# Minibinder variants against a Mesoaciditogaceae SDR family oxidoreductase

The target was an SDR family oxidoreductase from Mesoaciditogaceae.

Target sequence: MKFKDKVVLITGAASGIGLATAKKFIEAGAVVAACDVNEDKLDEAKKSFGLKYKTYKMDVTEVDSVKAVVDEIVKELGRIDVLVNDAGAVKDKGLLENSDEDFDFTVDVNLKGTYNVTKAVMKYMVNQNAGNVVNVSSIVGVYGSVKQSAYSSAKAGVNILAKVWAKEFARYGIRVNSIAPGYVRTPLIANLSKEKIDEIKSRTALGRLAEPLEIANVILFLASDEASYITGQIIGVDGGMVM

Starting binder: SSAADDKDAIVLFQDIVDSGEVAESKDDAIPAVSKRGRKYKYYVDGDSLVIIDLDDPDNDTYSFPFI

Backbone model:
Amino acid sequence: MKFKDKVVLITGAASGIGLATAKKFIEAGAVVAACDVNEDKLDEAKKSFGLKYKTYKMDVTEVDSVKAVVDEIVKELGRIDVLVNDAGAVKDKGLLENSDEDFDFTVDVNLKGTYNVTKAVMKYMVNQNAGNVVNVSSIVGVYGSVKQSAYSSAKAGVNILAKVWAKEFARYGIRVNSIAPGYVRTPLIANLSKEKIDEIKSRTALGRLAEPLEIANVILFLASDEASYITGQIIGVDGGMVM
Amino acid sequence: SSAADDKDAIVLFQDIVDSGEVAESKDDAIPAVSKRGRKYKYYVDGDSLVIIDLDDPDNDTYSFPFI
């Protein structure tokens, strides 16, 4: 199996892309350290995925808790081979309507949270002389979007951090990349009106939404030895979306 | 809003997304109640899910983008 006996830490693992990614890694033989604030959804996923889905409550904005949880994961699982930074949350409005507190919240979860977790994990990857980090950004971190000053800038920051960390840690055999998904099919999006779904499709060269597993497949590829010469890249996974 | 309220809204967002129950205008906004019992309503606006905190005196509002 492609990831047999590998330990994969995923933030935001209880839902969406993180959950789909956990599924794919487990099917490929990995043990997943599944981190999220949503304990109920972590417990639900554990019932489905079984013993290779190890659950840990984690708020990525809480620096000391992040350190303690990462140390616990290494104590229990021995190492961390892959980090997937997928946790995110948004309070964002137009520039003139956005409060300073909302801006700070969005930056703190998406950008600072990614920094906090990666810092805690990287010390172990350096000692291992091995590791792969994948940041889950967004197409809006590449192009920007109206009413998203905080979110777009945080995701752009996540993109550039992949380049910084790729350069800084390459000498330890560690690769770091970012992916920028576009529209991904969730139950919410699937139930939007035909008019809205058609609008979304019209912005995408492939003429459809991505399935969550299509995003997960790219994450697994980037974390694999087949991507051994790919580092410091921001890779759009967006169906050729025009913004 | 407090840190606890923000976490509440994140969890609620995840539940709404997984349920797939949608409204596409503020006038049709769907009521929702968090695990802590806090009252919200939500609707889709453009490329975002908008969640309004009805128990907040200023009706604090979250906007979760699809992209």
């Amino acid at each position: 199996m492609k990831f047999k006996d590998k330990v994969v830490l995923i933030t935001g693992a209880a839902s969406g892309i993180g959950l789909a990614t956990a599924k794919k890694f487990i099917e490929a033989g990995a043990v997943v350290a599944a981190c999220d604030v949503n304990e109920d959804k972590l417990d639900e996923a554990k019932k489905s995925f079984g013993l290779k889905y190890k659950t840990y409550k984690m708020d990525v904005t809480e620096v000391d808790s992040v350190k303690a949880v990462v140390d616990e994961i290494v104590k229990e699982l021995g190492r961390i081979d892959v980090l997937v930074n997928d946790a995110g949350a948004v309070k964002d409005k137009g520039l003139l309507e956005n409060s300073d507190e909302d801006f700070d919240f969005t930056v703190d979860v998406n950008l600072k949270g990614t920094y906090n977790v990666t810092k805690a994990v990287m010390k172990y990857m350096v000692n291992q002389n091995a590791g792969n980090v994948v940041n889950v950004s967004s197409i809006v971190g590449v192009y920007g979007s109206v009413k998203q000053s905080a979110y777009s800038s945080a995701k752009a920051g996540v993109n550039i951090l992949a380049k910084v960390w790729a350069k800084e840690f390459a000498r330890y055999g560690i690769r770091v990349n970012s992916i920028a998904p576009g529209y991904v099919r969730t139950p919410l999006i699937a139930n939007l009106s035909k008019e809205k779904i058609d609008e979304i499709k019209s912005r995408t060269a492939l003429g459809r939404l991505a399935e969550p597993l299509e995003i997960a497949n790219v994450i697994l590829f980037l974390a694999s030895d087949e991507a051994s010469y790919i580092t410091g890249q921001i890779i759009g996974v967006d169906g050729g979306m025009v913004m | 809003s407090s840190a606890a309220d923000d976490k509440d809204a994140i969890v609620l967002f995840q539940d709404i997304v997984d349920s797939g129950e949608v409204a596409e205008s503020k006038d049709d906004a769907i009521p929702a109640v968090s695990k802590r019992g806090r009252k919200y309503k939500y609707y889709v606006d453009g490329d975002s899910l908008v969640i309004i905190d009805l128990d907040d005196p200023d009706n604090d509002t979250y906007s979760f983008p699809f992209i």

All structures here were predicted, and every binding outcome was computed from them rather than measured.

## 1. V22->I, P65->F

Binder V22 lay against target L188 and N191, and binder P65 against target V90 and Y151. Predicted affinity was lower than for the starting design, which remained the running best. I22 added target L192, while F65 traded target Y151 for D92 and Q148. The larger ring may have fitted less well, though neither substitution was tested alone.

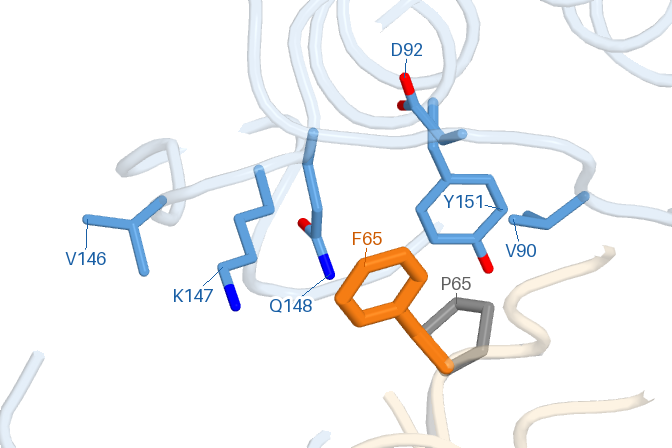
P65->F near target V90, D92, Q148 and Y151, with the old side chain gray, the new one orange and target residues blue. Each close-up shows one of several predicted models, with close polar atoms joined by dashes; the text goes by what most predictions agree on, which may be fewer bonds.

## 2. V17->L, F66->W

Binder V17 touched target T186 and hydrogen-bonded to L188, backbone to backbone. Binder F66 rested on target Y183, L188 and I189. The variant was much less likely to bind, by the model, and could not be placed reliably. Enlarging both side chains may have crowded this patch.

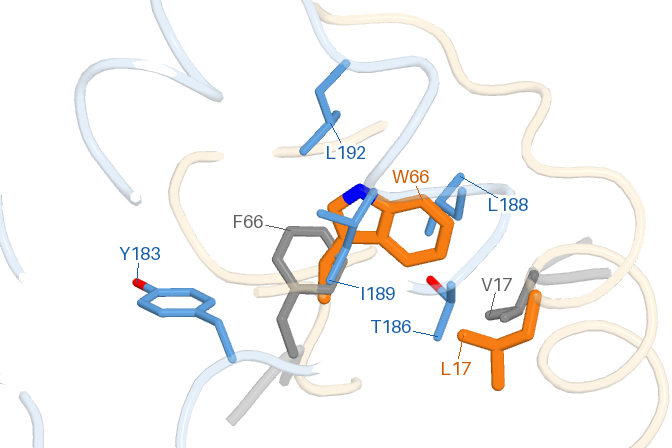
V17->L and F66->W overlaid on the earlier pose, by target Y183, T186, L188 and I189.

## 3. D6->N

Binder D6, in the helix, formed a salt bridge with target K91 and touched F105. The substitution was computed to be favorable and entered the running best. N6 kept the ring contact without the salt bridge, and binder S1 lost its hydrogen bond to target K91. A neutral amide may be easier to shield from water beside an aromatic ring than a carboxylate.

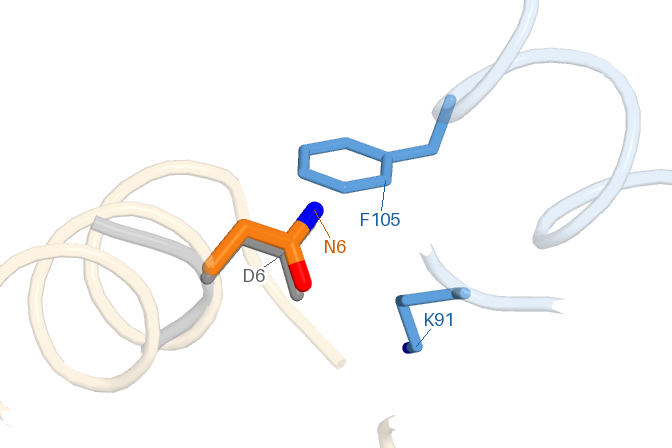
D6->N beside target K91 and F105.

## 4. Q14->N, S63->N

Binder Q14 hydrogen-bonded to target D36 and N38, while binder S63 only grazed target V90, K91 and D92. Predicted affinity fell below that of the running best. N63 gained a hydrogen bond to the target D92 backbone, but N14 merely touched target S15, probably being too short to reach glutamine's partners.

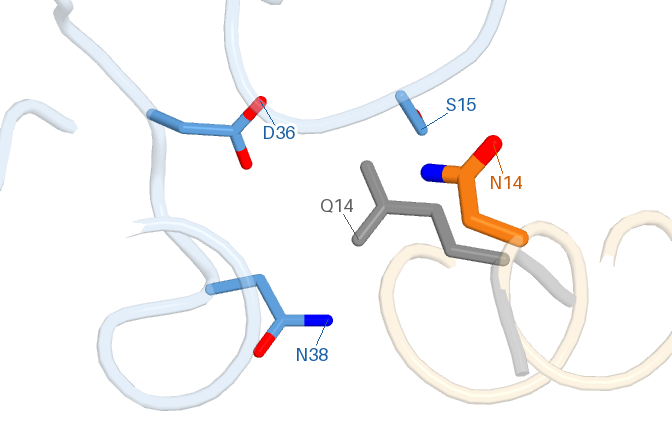
Q14->N with target S15, D36 and N38.

## 5. K7->I, D18->E

Binder K7 touched target V37 and sat near the positive K57. Binder D18 formed a salt bridge with target K41. Predicted affinity was higher, and both substitutions were carried forward.

I7 kept the V37 contact without the charge repulsion, a plausible source of the gain. E18 kept the salt bridge, although it approached the negative target E44. Elsewhere, binder S63 gained a backbone hydrogen bond with target V90, and binder F66 reached target L192.

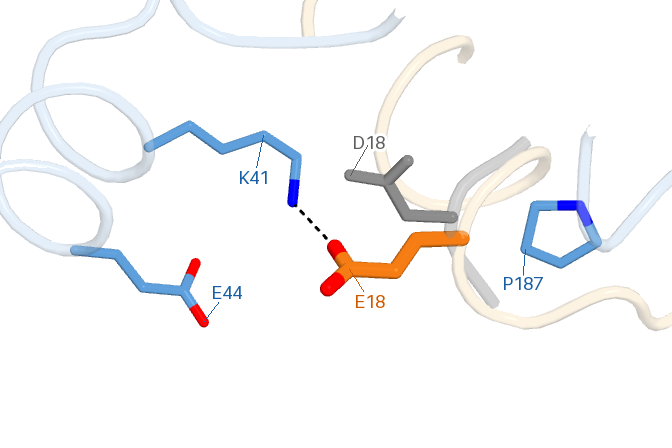
D18->E among target K41, E44 and P187.

## 6. N6->A, V11->L, L49->A, F66->W

In the running best, binder N6 hydrogen-bonded to target K91, and binder V11 touched target N38. Binder L49 and F66 both met target L188. The combination was computed to be strongly unfavorable.

A6 lost the hydrogen bond and A49 scarcely reached L188, while L11 and W66 kept their partners. Binder S63 also lost its backbone bond. Thinner hydrophobic packing and missing hydrogen bonds may both have contributed.

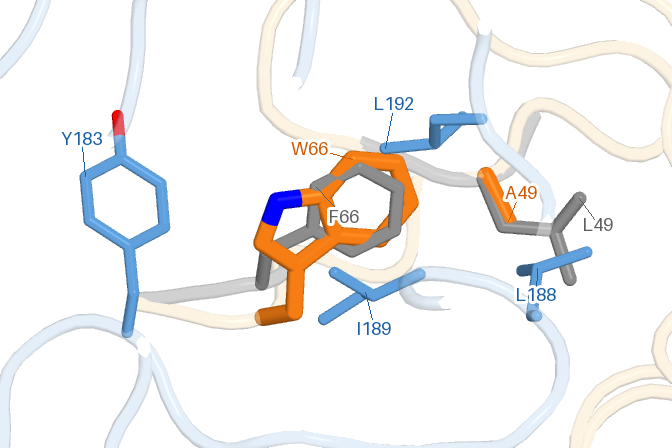
F66->W and L49->A by target Y183, L188, I189 and L192.

## 7. K26->E, Y62->W

Binder K26 had no lasting contact with the target, and binder Y62 leaned on target K91. Predicted affinity was essentially unchanged, so the running best stood. E26 made no steady contact either. W62 added target F105, but binder N6 lost its hydrogen bond and binder F64 left target A89, perhaps offsetting the larger ring's benefit.

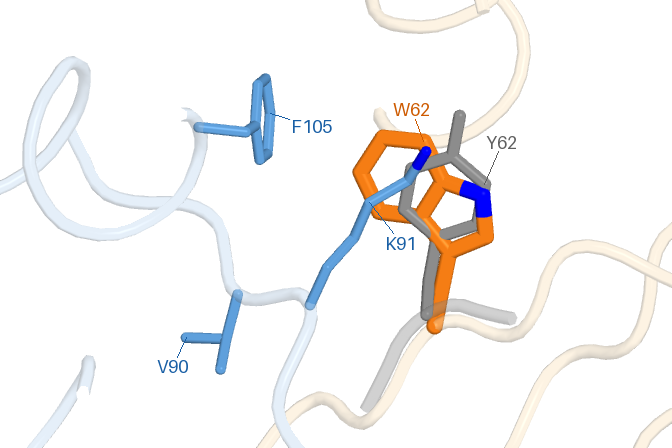
Y62->W near target V90, K91 and F105.

## 8. S1->G, A4->D, Q14->N, I52->T

Binder Q14 hydrogen-bonded to target S15 and N38 and touched K41. Binder S1 only brushed target K91, and binder A4 and I52 had no regular partners. By the model, this variant was far less likely to bind.

N14 retained only the S15 bond, and binder S63 lost its backbone bond. The shorter amide was again a suspect, though threonine at 52 could have weakened the binder's own fold.

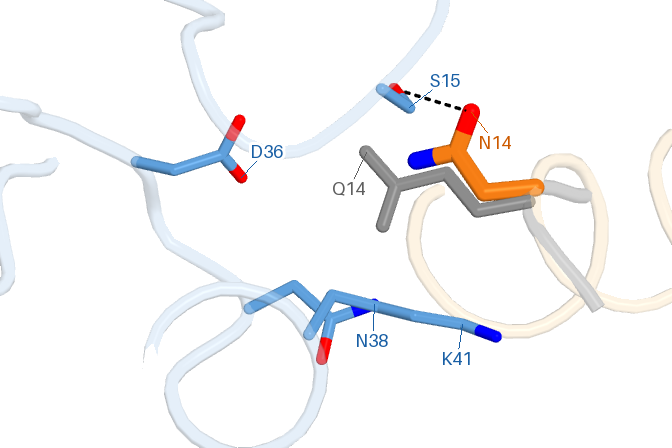
Q14->N amid target S15, D36, N38 and K41.

## 9. S63->G

Binder S63, in the last strand, shared a backbone hydrogen bond with target V90. This substitution was computed to be unfavorable. The bond disappeared, as did the contact between binder F64 and target A89, although binder T61 gained a backbone bond to target K93. Glycine's flexibility probably loosened the strand.

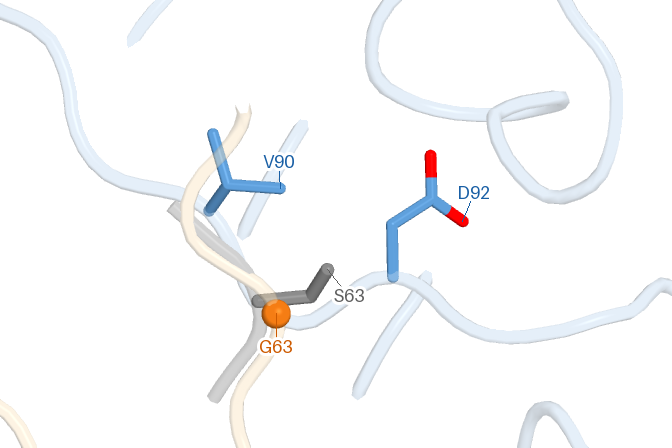
S63->G next to target V90 and D92.

## 10. D5->A, T61->S

Binder D5 made no consistent target contact, and binder T61 rested against target K93. Predicted affinity dropped. The backbone of S61 hydrogen-bonded to K93, and binder D60 gained a salt bridge to the same lysine. These contacts did not explain the decline.

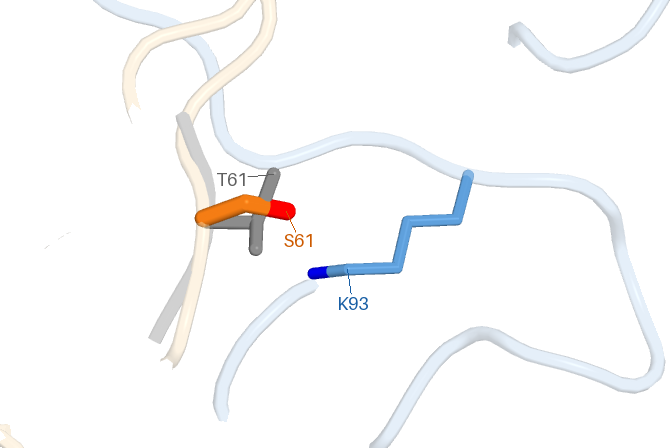
T61->S beside target K93.

## 11. V17->A, D47->E, T61->V, Y62->E

Binder D47 hydrogen-bonded to target Y183 and formed a salt bridge with R203. Binder V17 met target T186 and L188, while binder T61 and Y62 touched target K93 and K91, respectively. Predicted affinity was far lower, and no dependable complex emerged. Lost packing at 17 and 62, or an overlong acid at 47, could have been responsible.

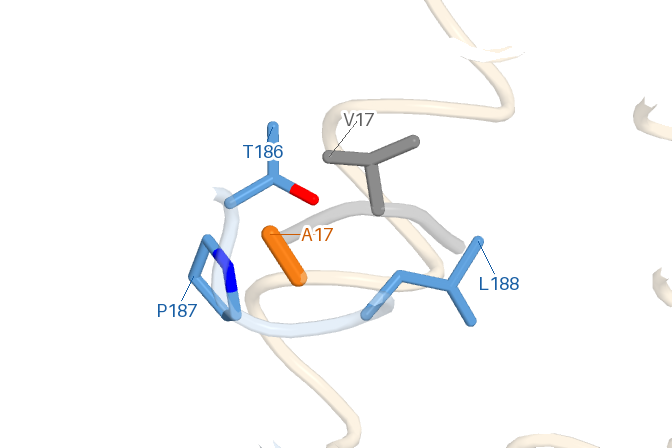
V17->A superimposed on the earlier pose, near target T186, P187 and L188.

## 12. I16->L, V22->K, E24->L, D60->N

Binder V22 covered target L188, N191 and L192, and binder E24 hydrogen-bonded to target S193. Binder D60 paired with target K91, while binder I16 hardly met the target. The set was computed to be highly unfavorable, leaving the binder's position uncertain. It probably hurt to put a charge on the leucine patch while removing the side chain that bonded to S193.

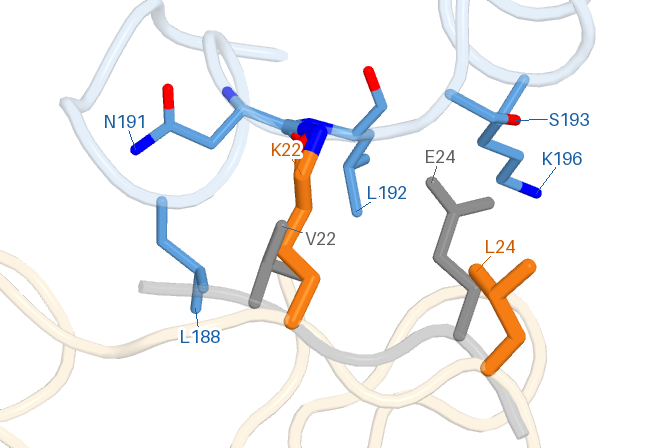
V22->K and E24->L with target L188, N191, L192 and S193.

## 13. S1->Q, Q14->S, G46->D, F66->Y

Binder S1 was marginal to the interface, Q14 bonded to target S15 and N38, and the binder G46 backbone bonded to target K196. Binder F66 filled the patch around target L188. Binding became much less likely, by the model, with no trustworthy pose. Serine may have been too short, aspartate awkward in the loop, or tyrosine's hydroxyl poorly suited to nonpolar neighbors.

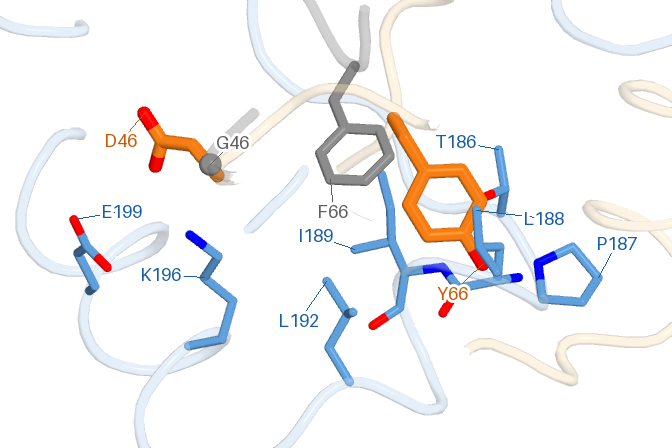
F66->Y and G46->D placed on the earlier pose, by target L188, I189, L192, K196 and E199.

## 14. L49->R, I67->N

Binder L49 touched target L188. The binder's C-terminal I67 nestled among target I139, V140, G182, Y183, M241 and M243, its backbone bonded to S138. Predicted affinity fell sharply, and the model found no convincing arrangement. Both substitutions brought polar groups to hydrophobic surfaces, where shedding water would likely be costly.

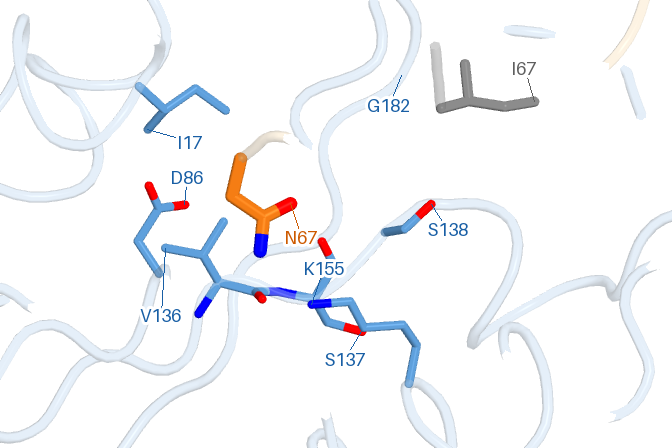
I67->N set onto the earlier pose, near target S137, S138, K155 and G182.

## 15. D60->L, P65->K

Binder D60 formed a salt bridge with target K91, close to the negative D102. Binder P65 sat against target V90 and Y151. The pair was computed to be very unfavorable.

L60 had no stable partner. K65 gained a backbone bond with target V90 but exchanged Y151 for Q148, and binder Q14 lost target S15 and K41. As with F65, leaving Y151 may have mattered, here alongside the lost salt bridge.

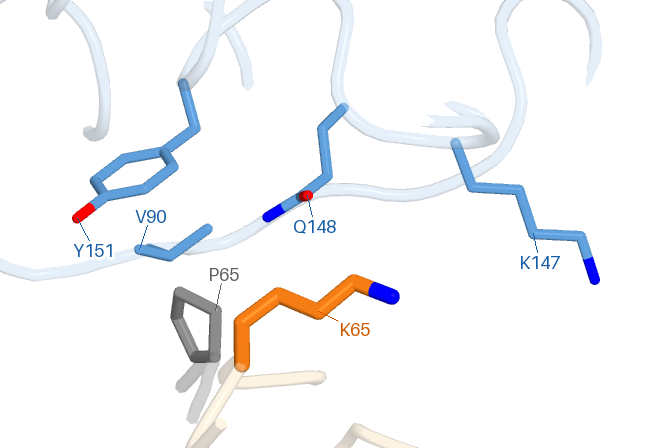
P65->K among target V90, K147, Q148 and Y151.

## 16. E18->A, T61->S, Y62->W, F66->L

Binder E18 paired with target K41 near E44, and binder T61 and Y62 touched target K93 and K91. Binder F66 spanned target Y183, L188, I189 and L192. The variant was about as likely to bind as the running best, by the model, and was not kept.

A18 gave up both the salt bridge and the repulsion, and L66 retained only Y183. W62 stayed on K91, while binder S61 and D60 bonded to K93. Gains along this strand may have balanced the losses.

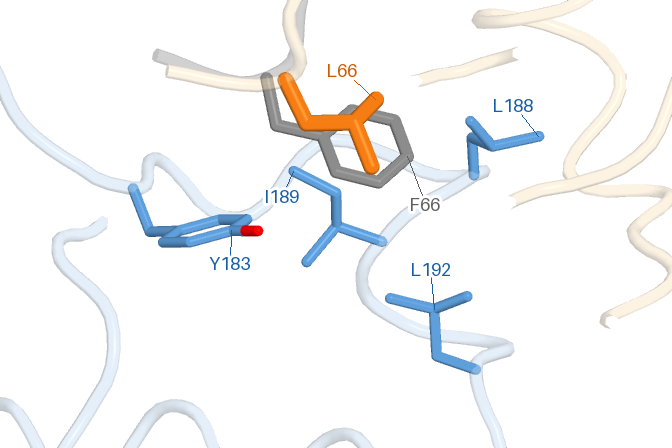
F66->L against target Y183, L188, I189 and L192.

## 17. I10->F, E18->D, S48->A, F66->L

Binder I10 touched target A89, E18 paired with target K41, and S48 skimmed target Q148. Binder F66 occupied the hydrophobic patch. Predicted affinity was lower.

F10 added target G88, D18 kept the salt bridge, and A48 had no steady partner. L66 lost target I189 and L192, and binder L49 lost target L188, suggesting that poorer coverage of the patch contributed.

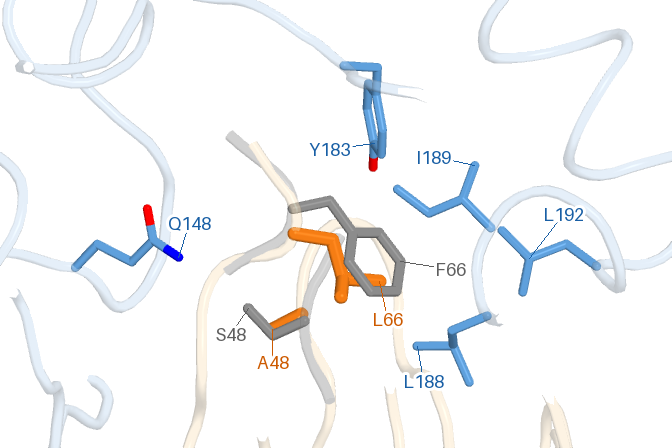
F66->L and S48->A near target Q148, Y183, L188, I189 and L192.

## 18. D5->A, K26->E, T61->S, Y62->W

Binder D5 and K26 lacked steady target contacts, while binder T61 and Y62 lay on target K93 and K91. Together, the substitutions were computed to be favorable, and all joined the running best.

S61 hydrogen-bonded to K93 and, through its backbone, to K91, where W62 also rested. Binder V44 gained target L188, while binder N6 lost its hydrogen bond. The same substitutions, split into pairs, had been computed as neutral (variant 7) and unfavorable (variant 10), so the benefit apparently depended on their combination.

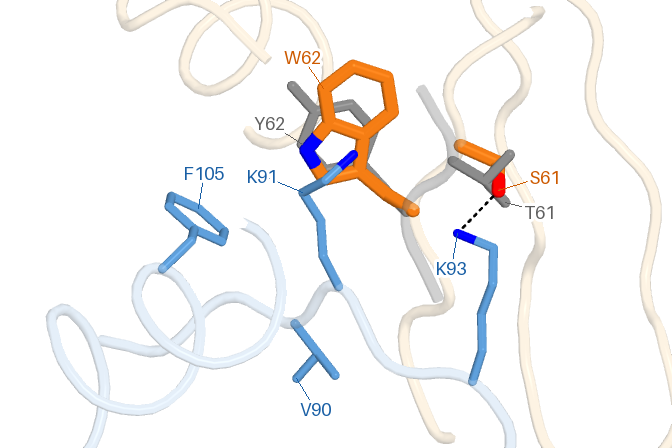
Y62->W and T61->S by target V90, K91, K93 and F105.

## Final design and target preferences

Variant 18 was the best overall, with a confidently modelled interface and far higher predicted affinity than the start. It carried D5->A, D6->N, K7->I, D18->E, K26->E, T61->S and Y62->W.

Final binder: SSAAANIDAIVLFQDIVESGEVAESEDDAIPAVSKRGRKYKYYVDGDSLVIIDLDDPDNDSWSFPFI

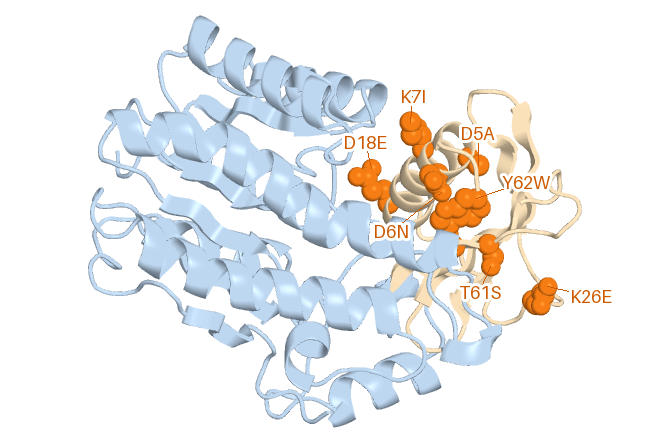
The final complex, with the target pale blue, the binder pale orange and side chains differing from the start as orange spheres.

The predictions favored hydrophobic binder residues V17, V22, L49 and F66 around target L188, with I67 against target I139, V140 and Y183. In the helix, they favored neutral N6 beside target F105, a nonpolar residue at 7, and the reach of Q14 toward target N38. Along target V90 to K93, they favored S61 and W62 in combination, S63 holding the backbone pairing, and P65 against target Y151.

The best design also retained polar anchors from binder to target: D15 and E18 to K41, E24 to S193, D47 to K196 and R203, and D60 to K91.

The predictions argued against glycine at binder position 63, a shorter side chain at 14, replacing P65, tryptophan or tyrosine at 66, and polar residues at 22, 49 or 67. Of these cautions, only the one against glycine rested on a substitution tested alone.